The target was an ArsR family transcriptional regulator from Micrococcales: MDESFDGAKIYRVLANDTRREILELLREPLKHFDNDKYLGYGLAIEGGICVQDIQRSLNISQSVASTYLKSMQDAGLLLSYRAGRWTYYRRDEKGIGAFSDWVRKTL

The starting binder was a nanobody, numbered sequentially along its chain: EVQLVESGGGLVQPGGSLTLSCAASGFTSSILIMAWYRQAPGKKRELVAFIWDDGSTYYMDSVKGRFTISRDNAKNSVYLQMNSLRAEDTAVYYCAAFMKGDGGDSWGQGTLVTVSS

This is the structural model for those sequences.
């Protein structure tokens, strides 16, 4: 559990429809993204989806995608890593689970 | 600067086993993913297996059921237990670490595994 957990911050981040849609896309990456492309890069799609693919799937600018993904990471909803010049994101199931528990207990 | 030191490579007969080890040091952020890659002569480097800090794993199809990746987060080490080795497994094996966030990726120098009778 993240010591600095902030349910109100997560609520504010999730008020945006597109940021919620990012979480849904990343729930089942094999259904929405090209696994062979990731294997060709020497990566596994299960390890995360690059900013560019998320951007294109949602038809938003790279700057909007990067800003949204960063805010979701800062809120504890996503994990990221960098490989080469690209950043890859996946769901932080511990953070999402903590938020779910918090909602159940406090609202 | 992250440094990765592989060990455990060598010559082994078909059907044999080897354990590869890799220790990471010098990191400034937590290591999210540790992985093994391999490169056979004349081929591109390919992902063999990776393991997240929570223990989740991925294996390439050709090694599934024969290879096991594991990690020791306290020692920042990753291991590859290779069983039922085949000639096609002959390659230089590279350890890689992907830092959480913007810390980037780091690679070892490789350890040679030769599967030959």
């Amino acid at each position: 559990m993240d010591e600095s957990f902030d349910g109100a911050k997560i609520y504010r981040v999730l008020a945006n429809d597109t940021r919620r849609e990012i979480l849904e896309l990343l729930r089942e990456p094999l259904k929405h993204f090209d696994n062979d492309k990731y294997l060709g890069y020497g990566l596994a799609i299960e390890g995360g989806i690059c900013v560019q693919d998320i951007q294109r799937s949602l038809n938003i600018s790279q700057s909007v995608a990067s800003t949204y993904l960063k805010s979701m990471q800062d809120a504890g909803l996503l994990l990221s890593y960098r490989a080469g010049r690209w950043t890859y994101y996946r769901r932080d199931e511990k953070g999402i689970g903590a938020f779910s528990d918090w909602v159940r207990k406090t609202l | 600067e992250v440094q990765l030191v592989e060990s455990g490579g060598g010559l082994v007969q078909p059907g044999g086993s080897l354990t590869l080890s890799c220790a990471a040091s010098g990191f400034t952020s937590s290591i999210l993913i540790m992985a093994w890659y391999r490169q056979a002569p004349g081929k591109k480097r390919e992902l063999v297996a990776f393991i997240w800090d929570d223990g989740s794993t991925y294996y390439m199809d050709s090694v599934k059921g024969r290879f096991t990746i594991s990690r020791d987060n306290a020692k920042n080490s990753v291991y590859l237990q290779m069983n039922s080795l085949r000639a096609e497994d002959t390659a230089v094996y590279y350890c890689a670490a992907f830092m959480k966030g913007d810390g980037g990726d780091s690679w070892g120098q490789g350890t040679l595994v030769t599967v030959s009778s």

Every structure and outcome here came from computation, and none was checked at the bench.

The first mutant combined W52Q and Y58N in the binder's CDR2 with G101I in CDR3. Trp52 had rested against the target's Gly47 and Arg90, and Tyr58 against its Ala44, while Gly101 made backbone-to-backbone hydrogen bonds with its Ser80 and Arg82. Per the model, these edits probably lowered affinity a great deal. No reliable pose emerged, so the loss of two aromatic rings could not be separated from the loss of glycine.

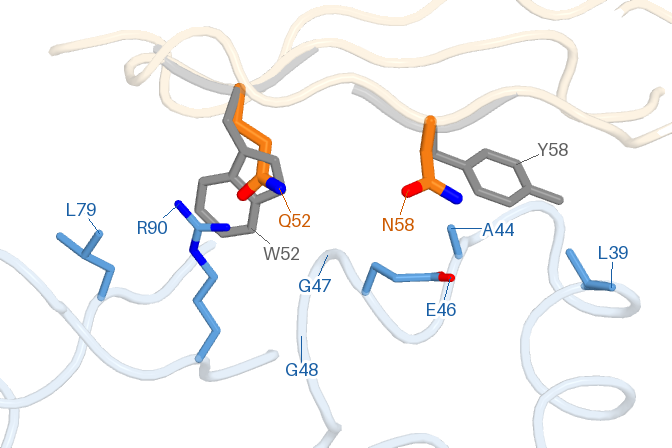
W52Q and Y58N are overlaid on the earlier pose, with old side chains gray, new ones orange, and target residues, including Ala44, Gly47 and Arg90, blue. The close-ups each come from a single predicted structure, whose polar contacts are dashed; the description keeps to bonds found in a majority of the models.

The next mutant carried F50M, G101Y and D105N. In CDR2, Phe50 had touched target Ala44; in CDR3, Gly101 had paired with the target's strand and Asp105 had hydrogen-bonded to its Gly84 backbone. Compared with the running best, still the starting design, the trio was predicted to reduce affinity sharply. The binder's placement was too uncertain to show why.

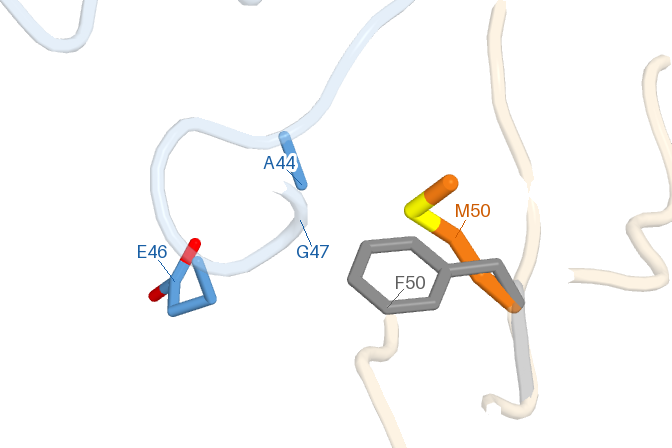
F50M is overlaid on the earlier pose beside target Ala44, Glu46 and Gly47.

F98M and D105I both fell in CDR3, where Phe98 had nestled among target Leu43, Tyr81 and Ala83, and Asp105 had bonded to target Gly84. Predicted binding went down. Met98 kept only Tyr81, and Ile105 traded the hydrogen bond for contact with Ala83. A flexible chain may have covered this patch less well than a broad ring.

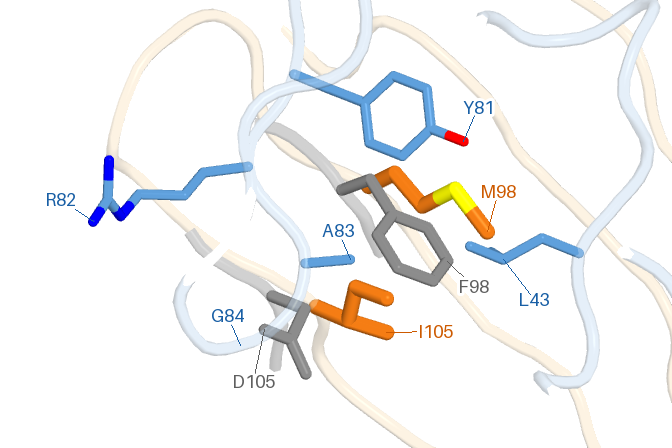
F98M and D105I are shown with target Leu43, Tyr81, Ala83 and Gly84.

Then came S56L, at a CDR2 serine that grazed target Arg90, and G101T, at the strand-pairing glycine. With these made, the binder was expected to grip far more loosely than the running best. No dependable pose was found, though a branched threonine could plausibly have hindered the close approach of the backbones.

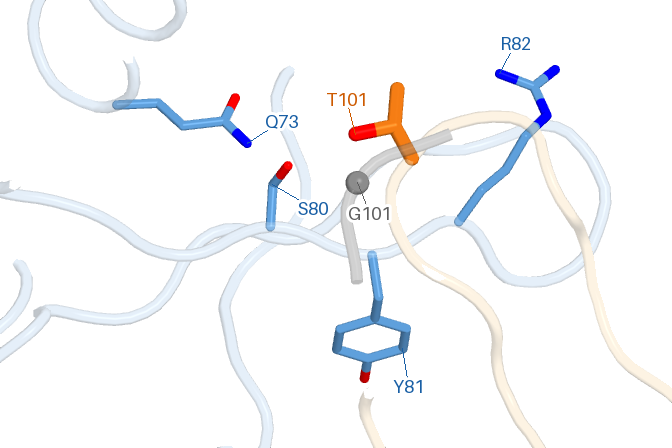
G101T appears with target Gln73, Ser80, Tyr81 and Arg82.

D54W, Y58L and G101E replaced the CDR2 aspartate salt-bridged to target Arg90, the tyrosine on target Ala44, and that same glycine. By the model's estimate, they probably cut affinity severely. The complex could not be placed with confidence, but tryptophan had no negative charge to offer Arg90.

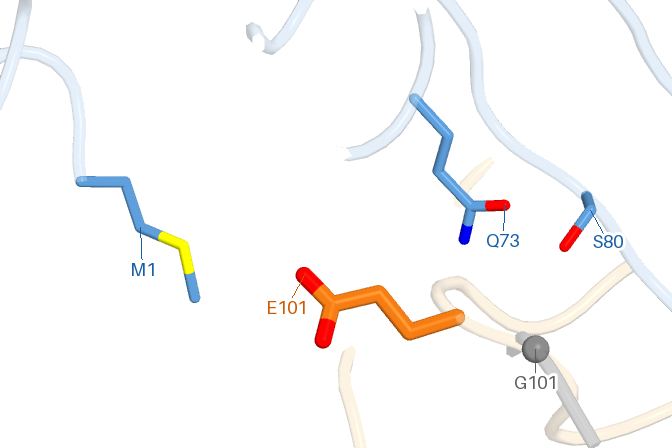
G101E appears with target Met1, Gln73 and Ser80.

S30R changed a CDR1 serine with no lasting target contact, and Y58H changed the ring on target Ala44. Against the running best, the pair was predicted to enhance affinity, and both edits were carried forward. Arg30 brushed target Leu79, and His58 met target Ala44 and Glu46. Binder Trp52 gained a hydrogen bond to the Glu46 backbone and contact with target Tyr81, although binder Leu32 and Leu47 lost some packing. A better-seated CDR2 may have been responsible.

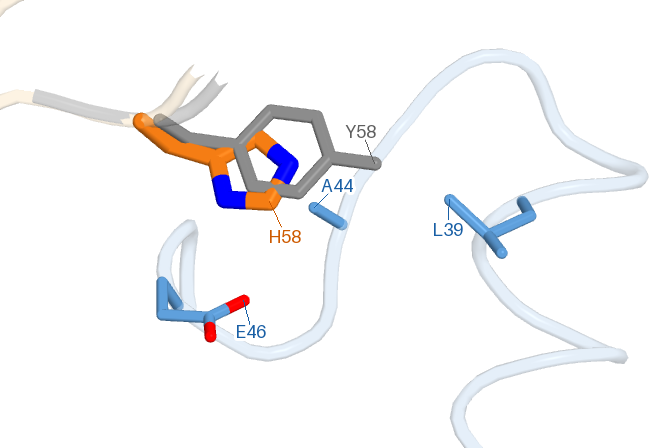
Y58H is shown beside target Leu39, Ala44 and Glu46.

On that background came W52E, D54S and M99N. Trp52 had engaged target Glu46, Gly47, Tyr81 and Arg90, Asp54 had paired with Arg90, and Met99 in CDR3 had skimmed the target strand from Ser80 to Arg82. Modelled binding fell steeply. No trustworthy pose remained, and removing a central ring together with a salt bridge was one likely cause.

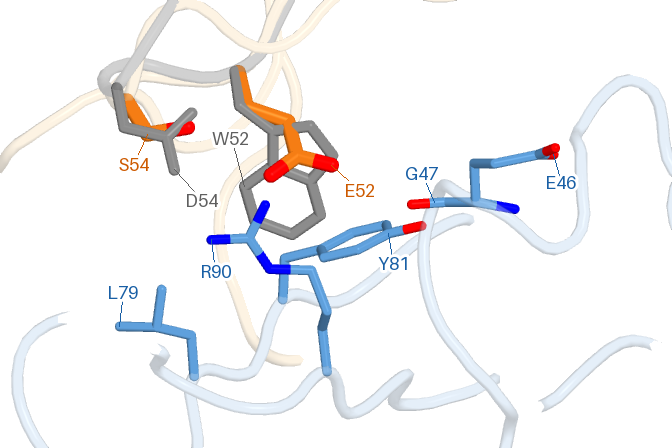
W52E and D54S are overlaid on the earlier pose near target Glu46, Tyr81 and Arg90.

Another mutant joined S56K, the reversion H58Y, and K100Q. Ser56 had grazed target Arg90, His58 had covered target Ala44 and Glu46, and Lys100 in CDR3 had brushed target Leu79 and Ser80. Once these edits were made, the binder was predicted to grip more tightly, and it became the running best. Tyr58 kept both partners, binder Trp52 reached Leu79, and framework Leu47 regained target Gly42. Lys56, however, sat near the similarly positive Arg90, so the contacts explained the gain only partly.

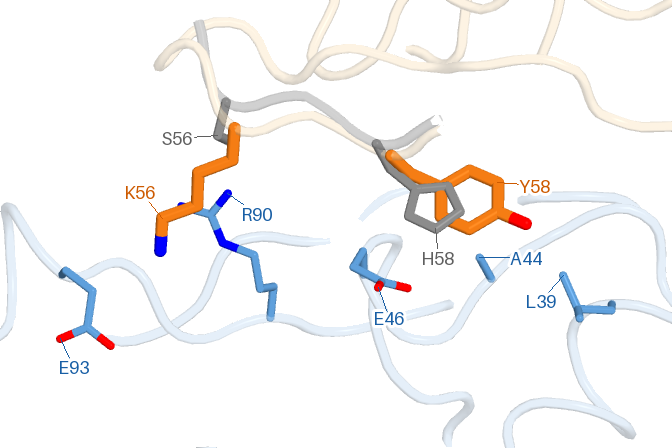
H58Y and S56K are shown with target Ala44, Glu46, Arg90 and Glu93.

I33M altered a CDR1 isoleucine lying against target Tyr81, and M99L altered the methionine skimming the target strand. Per the model, they probably lowered affinity substantially. Met33 still met Tyr81, and Leu99 stayed peripheral. Binder Lys44 gained a hydrogen bond to the target's Gly40 backbone, but binder Trp52 lost its bond to target Glu46, hinting at an indirect cost.

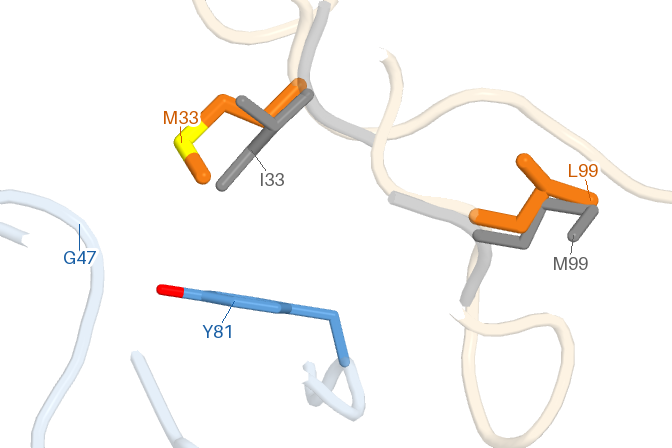
M99L and I33M appear with target Gly47 and Tyr81.

I33M, at the residue on target Tyr81, was also paired with G104E, at a CDR3 glycine just reaching target Arg82. Relative to the running best, this was predicted to reduce affinity greatly. Met33 kept Tyr81, while Glu104 found no stable partner. The damage may have lain elsewhere: binder Leu47 and Phe50 left target Gly42 and Ala44, respectively, and binder Trp52 again lost its hydrogen bond.

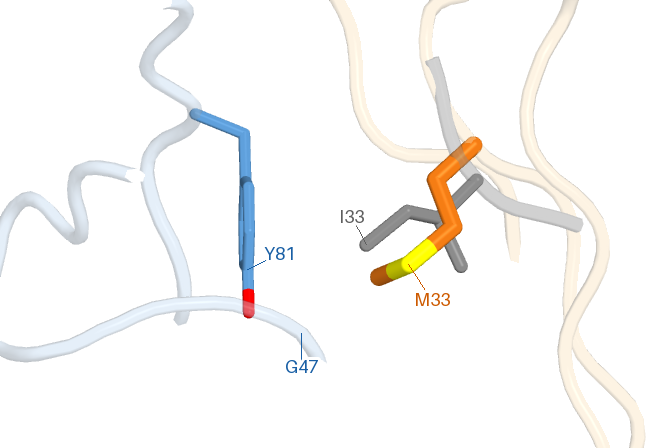
I33M is shown beside target Gly47 and Tyr81.

W52E, F98W and D102W changed the widely connected CDR2 tryptophan, the phenylalanine on target Tyr81 and Ala83, and a CDR3 aspartate grazing target Arg82. Computed binding went far down, with no convincing pose. Both mutants containing Glu52 had now fared badly, suggesting that a charged group suited this site poorly.

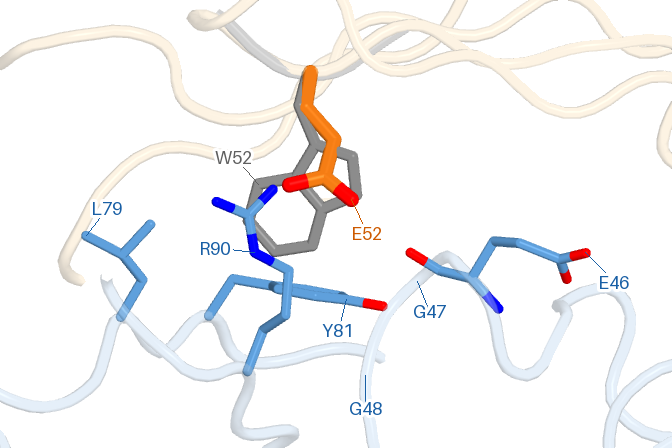
W52E is overlaid on the earlier pose among target Glu46, Gly47, Leu79, Tyr81 and Arg90.

Next were R30L, K56Y and Y58W. Arg30 had brushed target Leu79, Lys56 had neighboured target Arg90, and Tyr58 had covered target Ala44 and Glu46. So edited, the binder was expected to hold on much more loosely. Leu30 made no lasting contact, Tyr56 met Glu46, and Trp58 added target Leu39 and a hydrogen bond to Glu46. Meanwhile, binder Phe50 lost its packing and Trp52 its hydrogen bond with Glu46, so the new rings may have displaced more useful contacts.

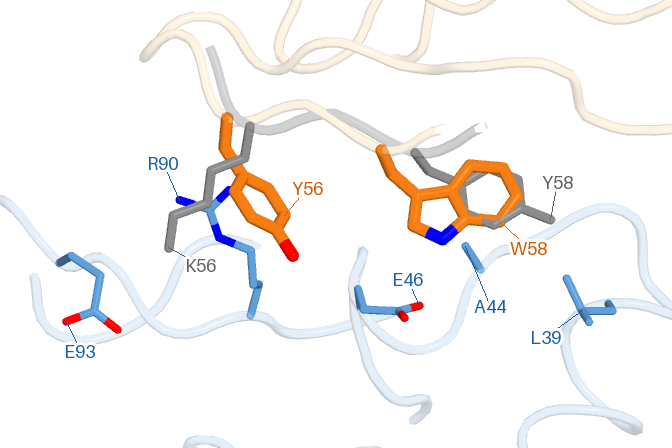
Y58W and K56Y appear with target Leu39, Ala44, Glu46 and Arg90.

I33L, K56G and Y58A altered the binder residues on target Tyr81, near Arg90, and over Ala44 and Glu46, respectively. According to the model, affinity probably dropped heavily. Leu33 retained Tyr81, but Gly56 had no steady partner and Ala58 scarcely reached the target. Binder Phe50 and Trp52 also lost packing, as though trimming CDR2 had removed their support.

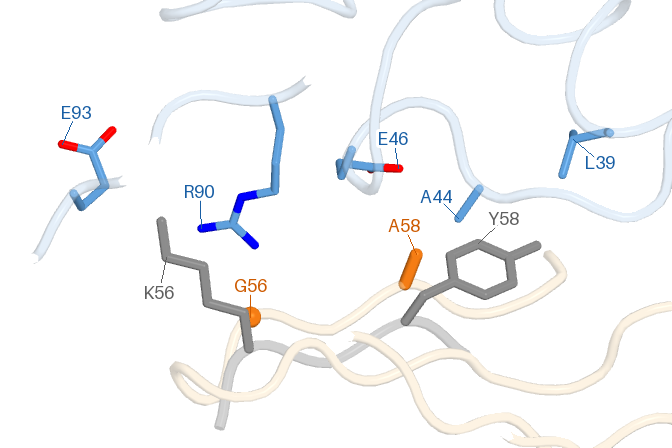
Y58A and K56G appear with target Ala44, Glu46 and Arg90.

W52Y, F98K and Q100Y replaced the tryptophan bonded to target Glu46, the ring on target Tyr81 and Ala83, and a glutamine grazing target Ser80. Compared with the running best, they were predicted to weaken affinity markedly. The binder shifted: Tyr52 hydrogen-bonded to the backbones of target Ala44 and Gly47, Tyr100 met target Leu79, and Lys98 kept only Tyr81, which binder Ile33 lost. A charge on that hydrophobic patch may have outweighed the new bonds.

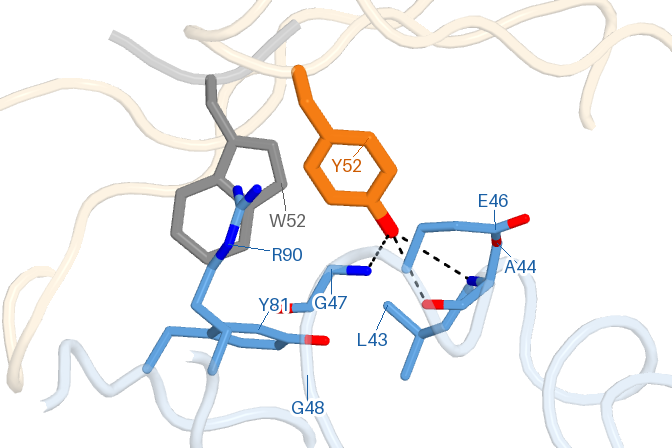
W52Y is shown among target Ala44, Glu46, Gly47, Tyr81 and Arg90.

G101S, D102R and G104V changed the strand-pairing glycine and two CDR3 residues lightly touching target Arg82. Predicted binding went down sharply. Arg102 and Val104 remained marginal. Ser101 gained a hydrogen bond to target Gln73 and kept the backbone pairing with target Ser80, but lost it with Arg82. Perhaps full pairing needed glycine's small size or flexibility, which would fit every replacement tried there, although none came alone.

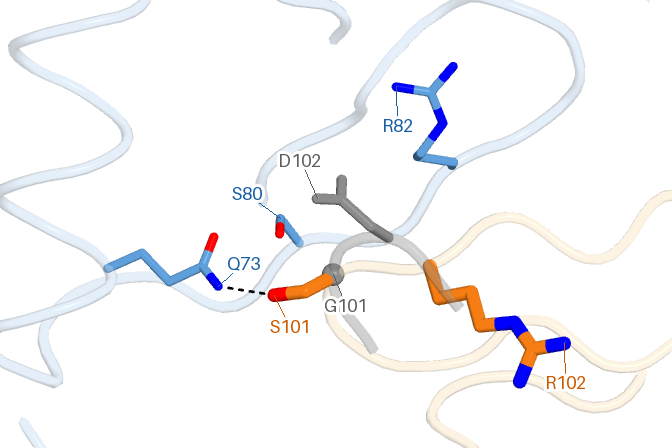
G101S and D102R appear with target Gln73, Ser80 and Arg82.

I33K and F98L changed two binder residues lying against target Tyr81, while D105G changed an aspartate now only skimming target Arg82 through Gly84. With all three made, the modelled grip was far looser. No pose was reliable, but weaker hydrophobic cover for Tyr81 was a reasonable guess.

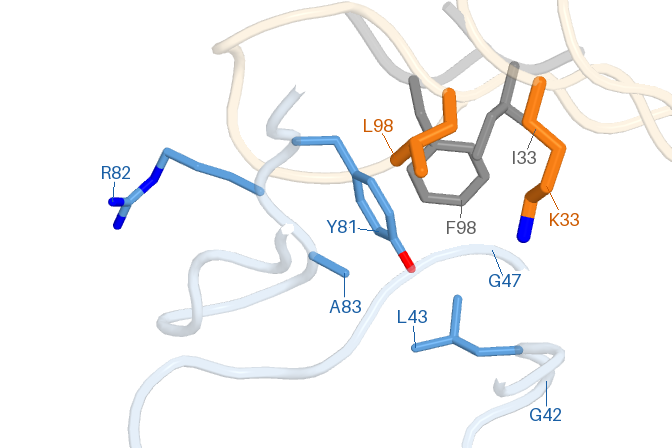
F98L and I33K are shown with target Leu43, Tyr81 and Ala83.

I33F, D54E and D105W revisited the isoleucine on target Tyr81, the salt bridge to target Arg90, and the aspartate near target Gly84. Per the model, they probably lowered affinity by a wide margin. Phe33 kept Tyr81 and Trp105 made only glancing contact. Glu54 hardly touched Arg90, suggesting that the bridge depended on length as well as charge. Binder Trp52 also lost its hydrogen bond.

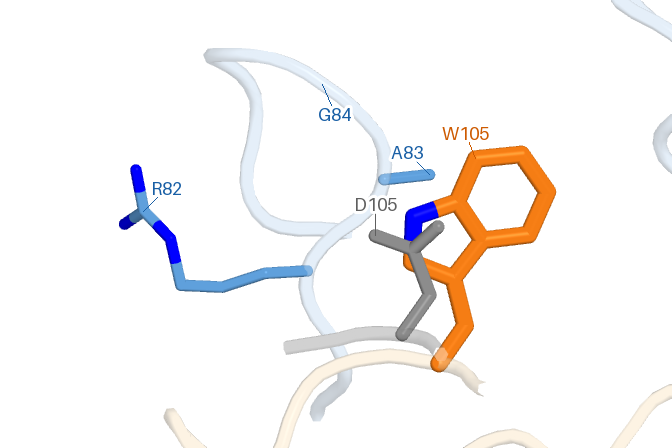
D105W is shown beside target Arg82, Ala83 and Gly84.

W52F was tried with M99G. Trp52 had bonded to target Glu46 and contacted target Gly47, Leu79, Tyr81 and Arg90, while Met99 had skimmed the strand. Against the running best, the pair was predicted to reduce affinity. Phe52, lacking a hydrogen-bond donor, kept only Gly47 and Arg90, and Gly99 stayed peripheral. Binder Phe50 and Tyr58 both left Glu46, so thinner CDR2 packing probably contributed.

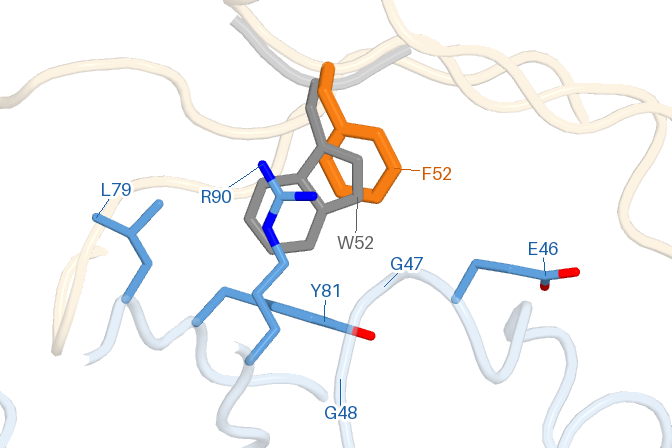
W52F appears among target Glu46, Gly47, Leu79, Tyr81 and Arg90.

I33M, W52F and T57K changed the isoleucine on target Tyr81, that same tryptophan, and a CDR2 threonine grazing target Glu46. Predicted binding went up, and all three edits were kept. Met33, Phe52 and binder Leu32 all met Tyr81, with Phe52 also retaining target Gly47 and Arg90. Lys57 had no steady partner, but binder Lys56 now lay against Glu46, a favorable match of charges. I33M and W52F had each appeared in losing mutants, so their value apparently depended on the accompanying edits, and the Trp52 hydrogen bond was dispensable here.

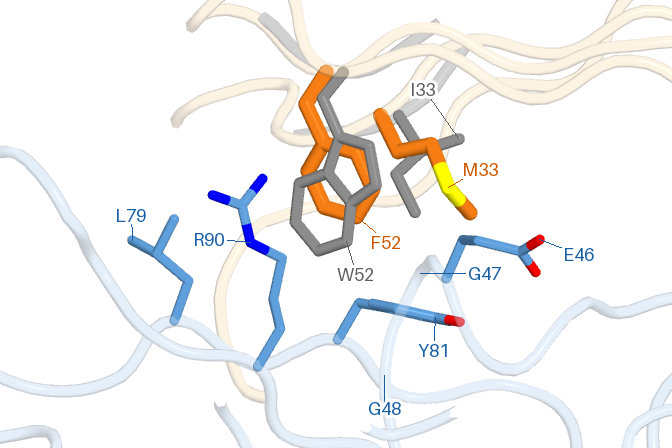
W52F and I33M appear with target Gly47, Leu79, Tyr81 and Arg90.

That mutant was the best overall, and was predicted to bind far better than the start. It carried S30R, I33M, W52F, S56K, T57K and K100Q: EVQLVESGGGLVQPGGSLTLSCAASGFTSRILMMAWYRQAPGKKRELVAFIFDDGKKYYMDSVKGRFTISRDNAKNSVYLQMNSLRAEDTAVYYCAAFMQGDGGDSWGQGTLVTVSS

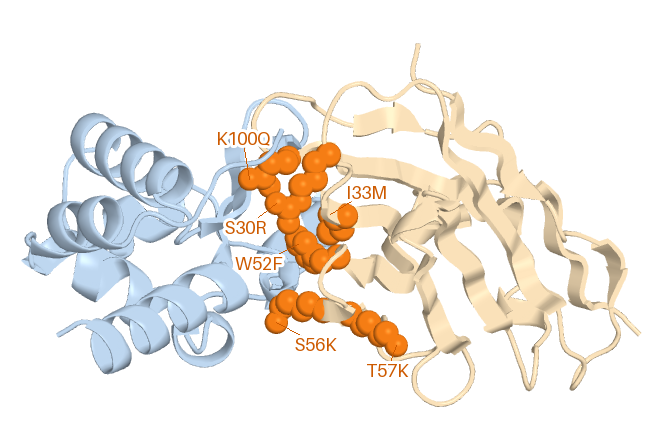
The whole final complex is shown with the target pale blue, the binder pale orange, and side chains that differ from the start as orange spheres.

Because edits always came in groups, the lessons for single positions remained inferences. The predictions favored glycine at binder position 101, paired with the backbone of target Ser80 and Arg82. They favored hydrophobic side chains around target Tyr81, supplied by binder Leu32, methionine or isoleucine at 33, phenylalanine or tryptophan at 52, and Phe98. They also favored binder Asp54 bridging to target Arg90, with binder Phe50, Lys56 and Tyr58 covering the target's Ala44 to Gly47 stretch. Framework Tyr37 and Leu47, never edited, held the target loop at Gly42 and Leu43.

The predictions disfavored mutants that replaced binder Gly101, Phe98 or Asp54, put a charge at 33 or 52, or removed the ring at 58. Extra bulk or an added hydrogen bond was no assurance of tighter predicted binding, and what this target appeared to reward was close packing around its Tyr81 with the strand pairing and the salt bridge left intact.